Target: putative pterin-4-alpha-carbinolamine dehydratase, from Bacteria (the sequence may be a single domain of it).

Target sequence: MKRLSERAFEKLNNASKALKNNEVLEYLHQLDNWIIAKEGETSQLHKSYKFKNFIEALEFTNRIGAIAEEYNHHPAILTEWGKVEVRWWTHSVGGLHLNDFIMAEKSDGLLR

Starting binder, a nanobody, numbered sequentially along the chain shown: EVQLVESGGGLVQAGGSLRLSCVASGITERAIIMAWYRQPPGNERDWVATIFEDDTKAADSVKGRFTVSRDNAKNTLYLQMNSLEPEDTATYYCWDQSRRIWGQGTLVTVSS

The two are predicted to dock like this:
Amino acid sequence: MKRLSERAFEKLNNASKALKNNEVLEYLHQLDNWIIAKEGETSQLHKSYKFKNFIEALEFTNRIGAIAEEYNHHPAILTEWGKVEVRWWTHSVGGLHLNDFIMAEKSDGLLR
Amino acid sequence: EVQLVESGGGLVQAGGSLRLSCVASGITERAIIMAWYRQPPGNERDWVATIFEDDTKAADSVKGRFTVSRDNAKNTLYLQMNSLEPEDTATYYCWDQSRRIWGQGTLVTVSS
Repeated sequence: MKRLSERAFEKLNNASKALKNNEVLEYLHQLDNWIIAKEGETSQLHKSYKFKNFIEALEFTNRIGAIAEEYNHHPAILTEWGKVEVRWWTHSVGGLHLNDFIMAEKSDGLLR
Repeated sequence: EVQLVESGGGLVQAGGSLRLSCVASGITERAIIMAWYRQPPGNERDWVATIFEDDTKAADSVKGRFTVSRDNAKNTLYLQMNSLEPEDTATYYCWDQSRRIWGQGTLVTVSS
């Protein structure tokens, strides 16, 4: 299985499928401090980022928004004073797709 | 409220086996993903093995020697460690990924 850094964002179509559990585990271990969370039956990637204050949290939120627009793939974002929580998943497959892991890696990249 | 308690650590000679247990208490819903990590003396905590439903993955350094499993009826995660090597000496920690909680750790010492 290729590393996430070598994978390109994929265009979704009718043949696109949610990842199998072992594929999820392979990609998850390539990410830094992301977890799998459930919203009902839907698996999502989840990470909480800490910041000094609300302004820095909001700036990060806007940077996540910018990559979401660039790739036309949108997360859930919760912004609080000193904290931003980000959730990625792919609605059309009802769970996790390679794209979600790519976006998770890109999210972490915004801090480097 | 939810606590993870590891047990089964101890002193063992190289080539020996140990079985670690991690009992989850105070839970109303079992974790989706659980894992074992270890922290060798003077080093950072390293991933050992993960279980996601019935699918498992282990680090290359322990593949074929360590097996993670769980008993949902007992809310217990297991790590079967075979062919132990001195390099396996570490404090072993249980991780509940869904709740982001760690156990207290159990020390494994492998003597040559």

Every structure, contact and outcome below was computed by a structure prediction model, and none was measured in an assay.

## Trial 1: D54→E + K57→Q

Both mutations fell in CDR2 of the binder. D54 had no steady contact with the target. K57 lay against target residues L25, E26 and H29 and formed a salt bridge with E26. Summary for D54→E + K57→Q: a predicted improvement, and the variant became the working design. E54 still made no steady contact, and Q57 kept only L25. Elsewhere, binder I32 gained target I36, I33 gained L25, and the Q97 side chain gained an H-bond to the backbone of W34, while W47 lost H29. The contacts at position 57 shrank, so they do not explain the gain; the salt bridge was evidently dispensable in the model.

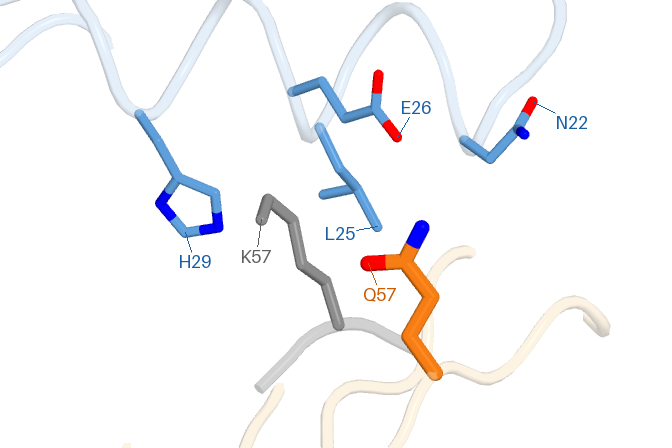
Close-up of K57→Q with target residues L25, E26 and H29 among those drawn (old side chain gray, new one orange, target blue). Only one of the repeated predictions is pictured each time, with dashes for its possible hydrogen bonds; the text goes by what most predictions agree on, which may be fewer bonds.

## Trial 2: I33→G + F52→W

I33, in CDR1, touched target residues L25 and I36. F52, in CDR2, covered N21, V24 and L25. Per the model, I33→G + F52→W probably lowers affinity for the target, and by a large margin; the working design stayed as it was. The interface was not predicted reliably, so no new contacts can be read from it. Glycine removes the whole nonpolar side chain at position 33, a plausible cause, but this pair alone could not separate the two mutations.

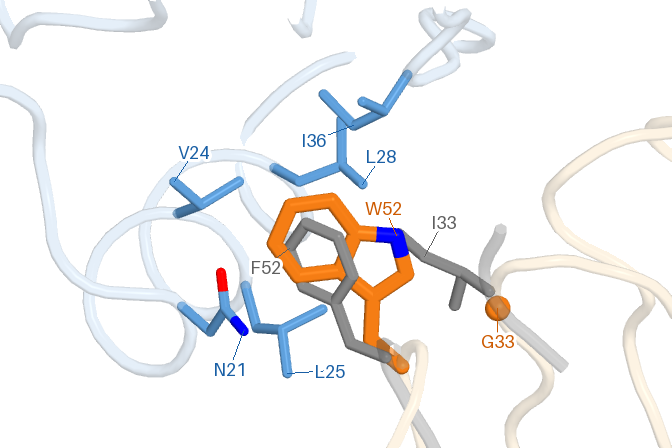
Close-up of I33→G and F52→W with target residues N21, V24, L25, L28 and I36.

## Trial 3: D55→L + R100→S

D55, in CDR2, packed against target N21 and H-bonded to it. R100, in CDR3, packed against target N33 and I35 and H-bonded to N33. Following D55→L + R100→S, predicted binding to the target was reduced, and the working design was retained. L55 reached both N21 and N22, but S100 made only slight contact with I35, and binder Q57 lost L25. Serine is smaller than arginine and uncharged, which may account for part of the loss.

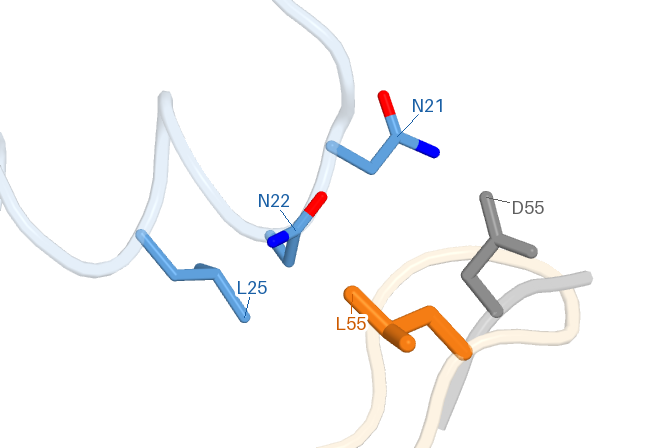
Close-up of D55→L with target residues N21, N22 and L25.

## Trial 4: F52→W + E53→G

F52 again started on target N21, V24 and L25. Its neighbor E53 H-bonded to target N21 and formed a salt bridge with K38. Summary for F52→W + E53→G: a neutral change, as predicted, so the working design was not replaced. W52 kept all three contacts and added I36, whereas G53 had no steady contact. Binder W47 gained H29, Q57 gained E26 and Q97 gained I36, but I32 lost I36, A37 and K38. Tryptophan is also aromatic and nonpolar, which probably let it stand in for F52. That makes I33→G the likelier culprit in trial 2.

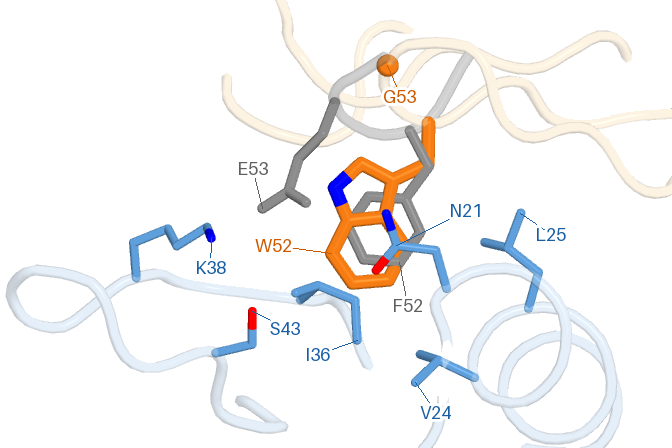
Close-up of F52→W and E53→G with target residues N21, V24, L25, I36 and K38 among those drawn.

## Trial 5: I32→L + F52→R

I32, in CDR1, rested on target I36, A37 and K38, and F52 on N21, V24 and L25. Per the model, I32→L + F52→R probably lowers affinity for the target, again by a large margin, and the variant was set aside. Its placement on the target was too uncertain for contacts to be assigned. Leucine resembles isoleucine in size and polarity, so the charged arginine, introduced where F52 had met nonpolar V24 and L25, is the likelier problem.

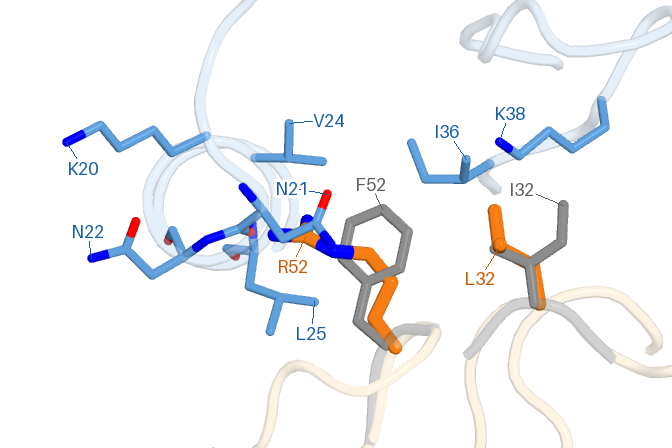
Close-up of I32→L and F52→R, the variant laid onto the earlier design's pose, with target residues N21, V24, L25, I36 and K38 among those drawn.

## Trial 6: D55→S + R100→Y

D55 packed against and H-bonded to target N21; R100 packed against N33 and I35 and H-bonded to N33. Following D55→S + R100→Y, binding to the target was reduced in the prediction, and the working design stood. S55 still packed against N21 but lost the H-bond. Y100 kept its packing on N33 and I35, and its side chain H-bonded to the N33 backbone. With contacts at position 100 largely preserved, the loss of arginine's positive charge is one possible reason.

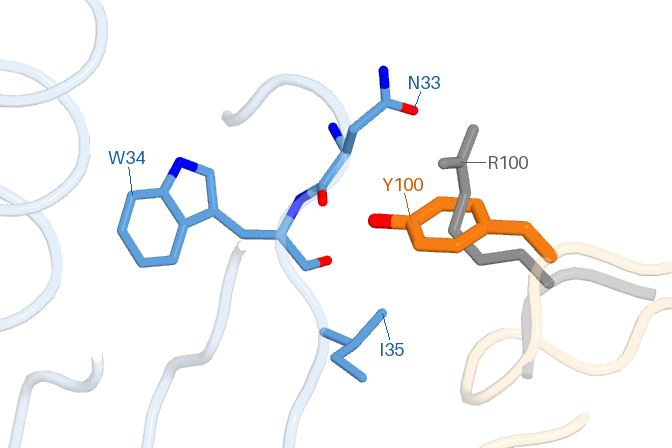
Close-up of R100→Y with target residues N33, W34 and I35.

## Trial 7: E53→Y + S98→F

E53 H-bonded to target N21 and paired with K38, while S98, in CDR3, made only light contact with I35 and I36. Summary for E53→Y + S98→F: a large predicted setback, and the variant was not carried forward. The model gave no trustworthy arrangement of the interface. Both mutations introduced large aromatic side chains, and the interface may not have had room for one or both.

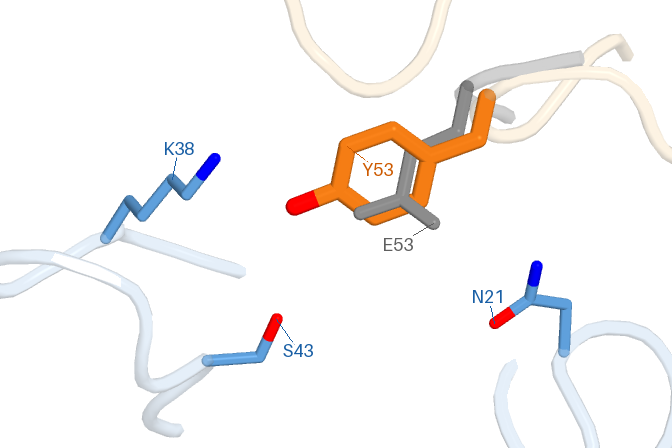
Close-up of E53→Y with target residues N21, K38 and S43.

## Trial 8: I32→L + F52→L

I32 covered target I36, A37 and K38; F52 covered N21, V24 and L25. Per the model, I32→L + F52→L probably does not alter affinity for the target, and the working design was unchanged. L32 kept I36 and K38, and L52 kept all three of its contacts. Binder W47 gained H29, D55 gained N22, and the R100 side chain gained an H-bond to the N33 backbone, while E53 lost its salt bridge with K38. Leucine is nonpolar like the residues it replaced, which probably explains the tolerance. The result also strengthens the case against F52→R in trial 5.

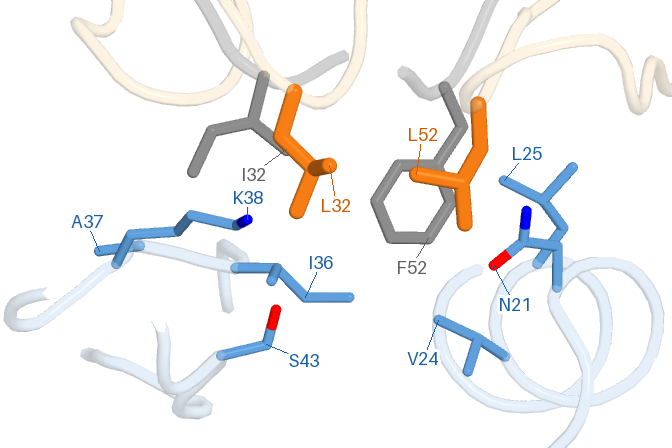
Close-up of I32→L and F52→L with target residues N21, V24, L25, I36, A37 and K38 among those drawn.

## Trial 9: D55→G + R100→Y

D55 and R100 started with the same contacts as in trial 6: N21 for the former, N33 and I35 for the latter. Following D55→G + R100→Y, predicted binding to the target was greatly reduced, and the variant was dropped. No dependable set of contacts emerged. Since R100→Y was shared with trial 6, where the loss was smaller, glycine appeared to suit position 55 less well than serine, perhaps because it has no side chain and is more flexible.

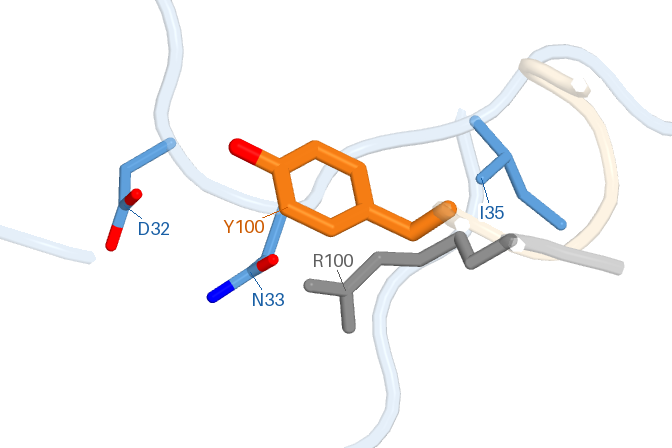
Close-up of R100→Y with target residues D32, N33 and I35.

## Trial 10: I32→W + D55→T

I32 lay on target I36, A37 and K38, and D55 packed against and H-bonded to N21. Summary for I32→W + D55→T: a neutral change by prediction, with the working design kept. W32 held all three contacts, and T55 packed against N21 and N22. Binder W47 gained H29, but I33 lost L25, Q97 lost its H-bond to the W34 backbone, and R100 lost its H-bond to N33. Tryptophan is larger but still nonpolar, which probably suited the patch around I36 and A37.

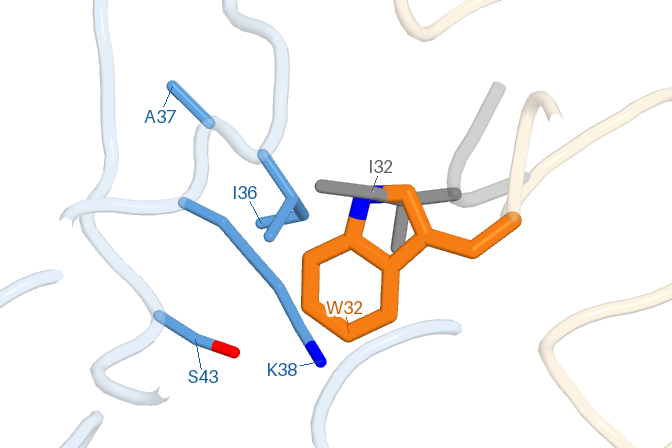
Close-up of I32→W with target residues I36, A37, K38 and S43.

## Trial 11: D55→A + Q57→L

D55 contacted target N21 by packing and an H-bond, and Q57 touched only L25. Per the model, D55→A + Q57→L probably boosts affinity for the target by a large margin, and this variant became the working design. A55 packed against N21 and N22, and L57 against L25, E26 and H29. Binder W47 gained H29 and F52 gained I36. E53 exchanged its H-bond to N21 for packing, I33 lost L25, and Q97 lost its H-bond to the W34 backbone. Nonpolar leucine probably suited L25 better than glutamine did, although the share owed to D55→A is unknown.

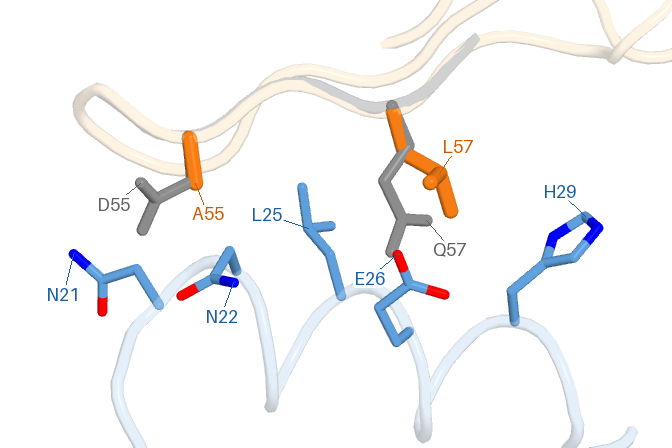
Close-up of D55→A and Q57→L, the old binder laid onto the new pose, with target residues N21, N22, L25, E26 and H29.

## Trial 12: A55→F + L57→M

A55 packed against target N21 and N22, and L57 against L25, E26 and H29. Following A55→F + L57→M, binding to the target was greatly reduced in the model, so the working design remained. Yet F55 and M57 kept every one of those contacts. E53 regained an H-bond to N21 but lost its salt bridge with K38, F52 lost I36, and R100 gained I35. These contacts do not explain so large a loss; the bulk of phenylalanine at position 55 is only a suspicion.

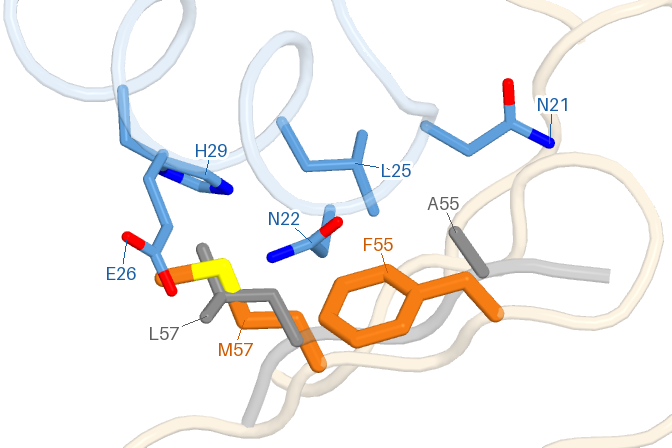
Close-up of A55→F and L57→M with target residues N21, N22, L25, E26 and H29.

## Trial 13: L57→F + R100→I

L57 covered target L25, E26 and H29, while R100 now only grazed N33 and I35. Summary for L57→F + R100→I: a large setback, as predicted, and the variant was discarded. F57 packed against N22 and L25 but lost E26 and H29; I100 packed against N33 and I35. Binder I33 gained L25, and Q97 gained L28 and an H-bond to the W34 backbone, whereas W47 lost H29 and F52 lost I36. Phenylalanine's larger, rigid ring may have fitted poorly, but R100→I could also have contributed.

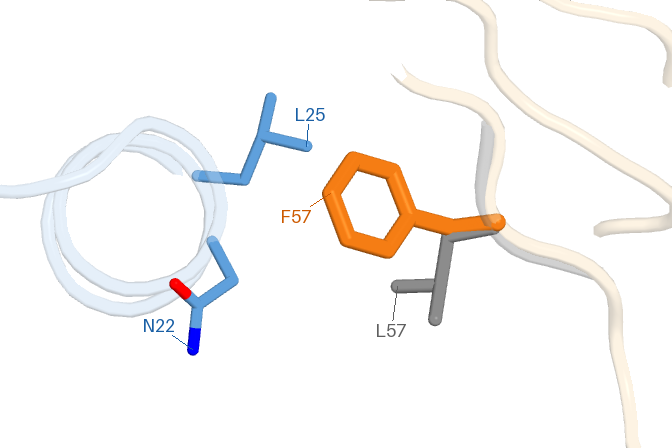
Close-up of L57→F, the old binder laid onto the new pose, with target residues N22 and L25.

## Trial 14: I33→Y + Q97→D

I33 packed against target I36. Q97, in CDR3, packed against I35, and its side chain H-bonded to the I36 backbone. Per the model, I33→Y + Q97→D probably lowers affinity for the target severely, and the working design held. The predicted interface was too unsure to interpret. Tyrosine is bulkier and more polar than isoleucine, and aspartate brings a negative charge in place of a neutral amide; either could have been responsible.

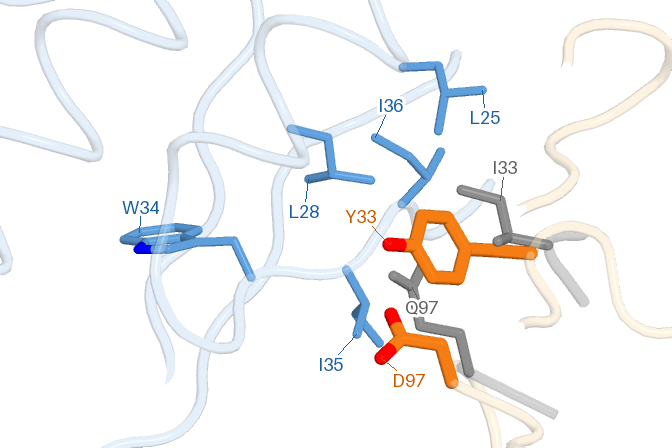
Close-up of I33→Y and Q97→D with target residues L25, L28, W34, I35 and I36.

## Trial 15: E53→D + Q97→N

E53 packed against target N21 and formed a salt bridge with K38; Q97 had the same contacts as in trial 14. Following E53→D + Q97→N, predicted binding to the target was reduced, and the variant was not adopted. D53 H-bonded to N21 but lost K38, while N97 kept both the I35 packing and the I36 backbone H-bond. Binder W47 and T50 gained H-bonds to H29, and R100 gained I35, but I32 lost I36 and A37, and F52 lost I36. Both replacements were shorter by one carbon, which may have weakened the fit.

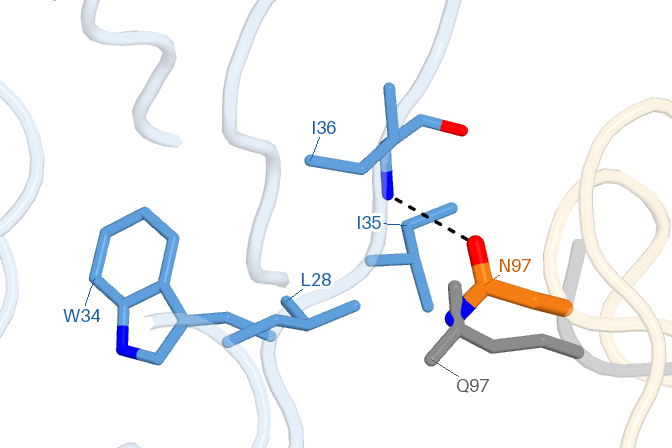
Close-up of Q97→N with target residues L28, W34, I35 and I36.

## Trial 16: F52→R + A55→P

F52 covered target N21, V24, L25 and I36, and A55 covered N21 and N22. Summary for F52→R + A55→P: a severe predicted setback, with no change to the working design. Again, the model did not commit to a reliable interface. A charged arginine on a largely nonpolar patch is a reasonable explanation, in line with trial 5, though proline's rigidity may also have contributed.

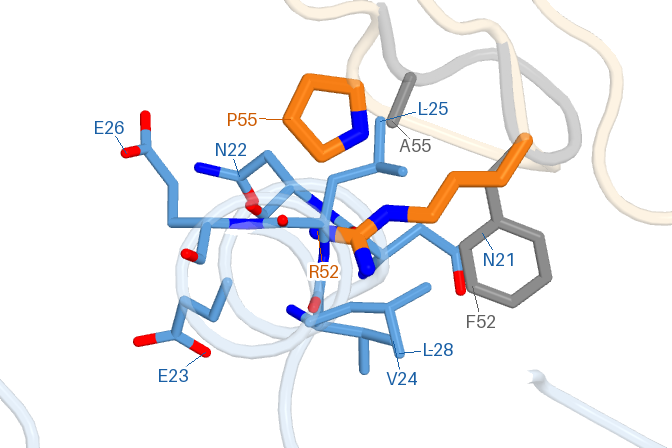
Close-up of F52→R and A55→P, the variant laid onto the earlier design's pose, with target residues N21, N22, V24 and L25 among those drawn.

## Trial 17: F52→Y + S98→E

F52 packed against target N21, V24, L25 and I36, and S98 lightly touched I35 and I36. Per the model, F52→Y + S98→E probably boosts affinity for the target, and the variant became the working design. Y52 kept N21, V24 and L25 but lost I36, and E98 packed against I35. The Q97 side chain exchanged its H-bond to the I36 backbone for one to the W34 backbone, and E53 lost its salt bridge with K38. Tyrosine keeps the aromatic ring and adds a polar hydroxyl, which may suit a surface that mixes N21 with V24 and L25.

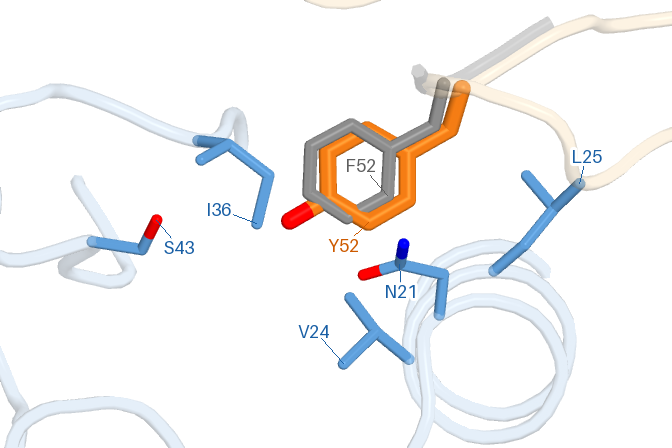
Close-up of F52→Y with target residues N21, V24, L25, I36 and S43.

## Final design

The variant from trial 17 was the best overall, with a large predicted improvement over the starting binder and a confidently predicted interface: EVQLVESGGGLVQAGGSLRLSCVASGITERAIIMAWYRQPPGNERDWVATIYEEATLAADSVKGRFTVSRDNAKNTLYLQMNSLEPEDTATYYCWDQERRIWGQGTLVTVSS

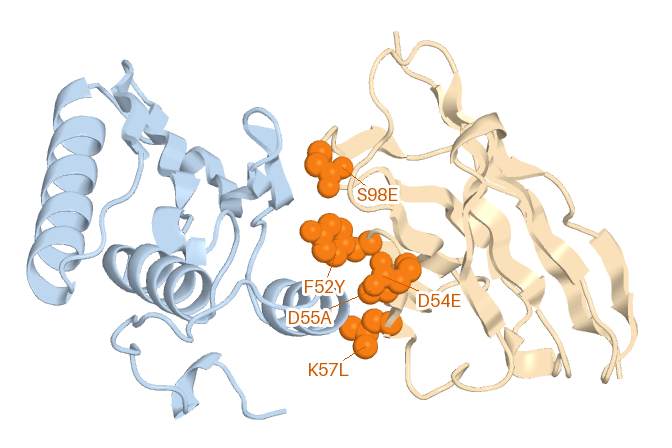
The whole final complex, with the target pale blue, the binder pale orange and the side chains that differ from the start as orange spheres.

## What this target wants from a binder

The predictions favored a mostly nonpolar CDR2 surface against target N21, N22, V24, L25 and H29. Position 52 wanted an aromatic or other nonpolar side chain: Y came with a gain, W and L appeared in neutral pairs, and R appeared in two heavy losses. At position 57, L did best, while M and F appeared only in losing pairs. Position 55 favored small A; T was tolerated, but G, S, P, L and F all came with losses.

In CDR1, position 32 accepted I, L or W against target I36, while I33 was best left alone, as G and Y both accompanied large losses. In CDR3, Q97 was favored for its side-chain H-bond to the target backbone, and R100 was better kept, although its contacts were slight by the end. E98 arrived together with Y52, so its own value is unproven; F at 98 appeared in a losing pair. The salt bridges to target E26 and K38 seemed dispensable.

Because every trial paired two mutations, most of these preferences remain provisional.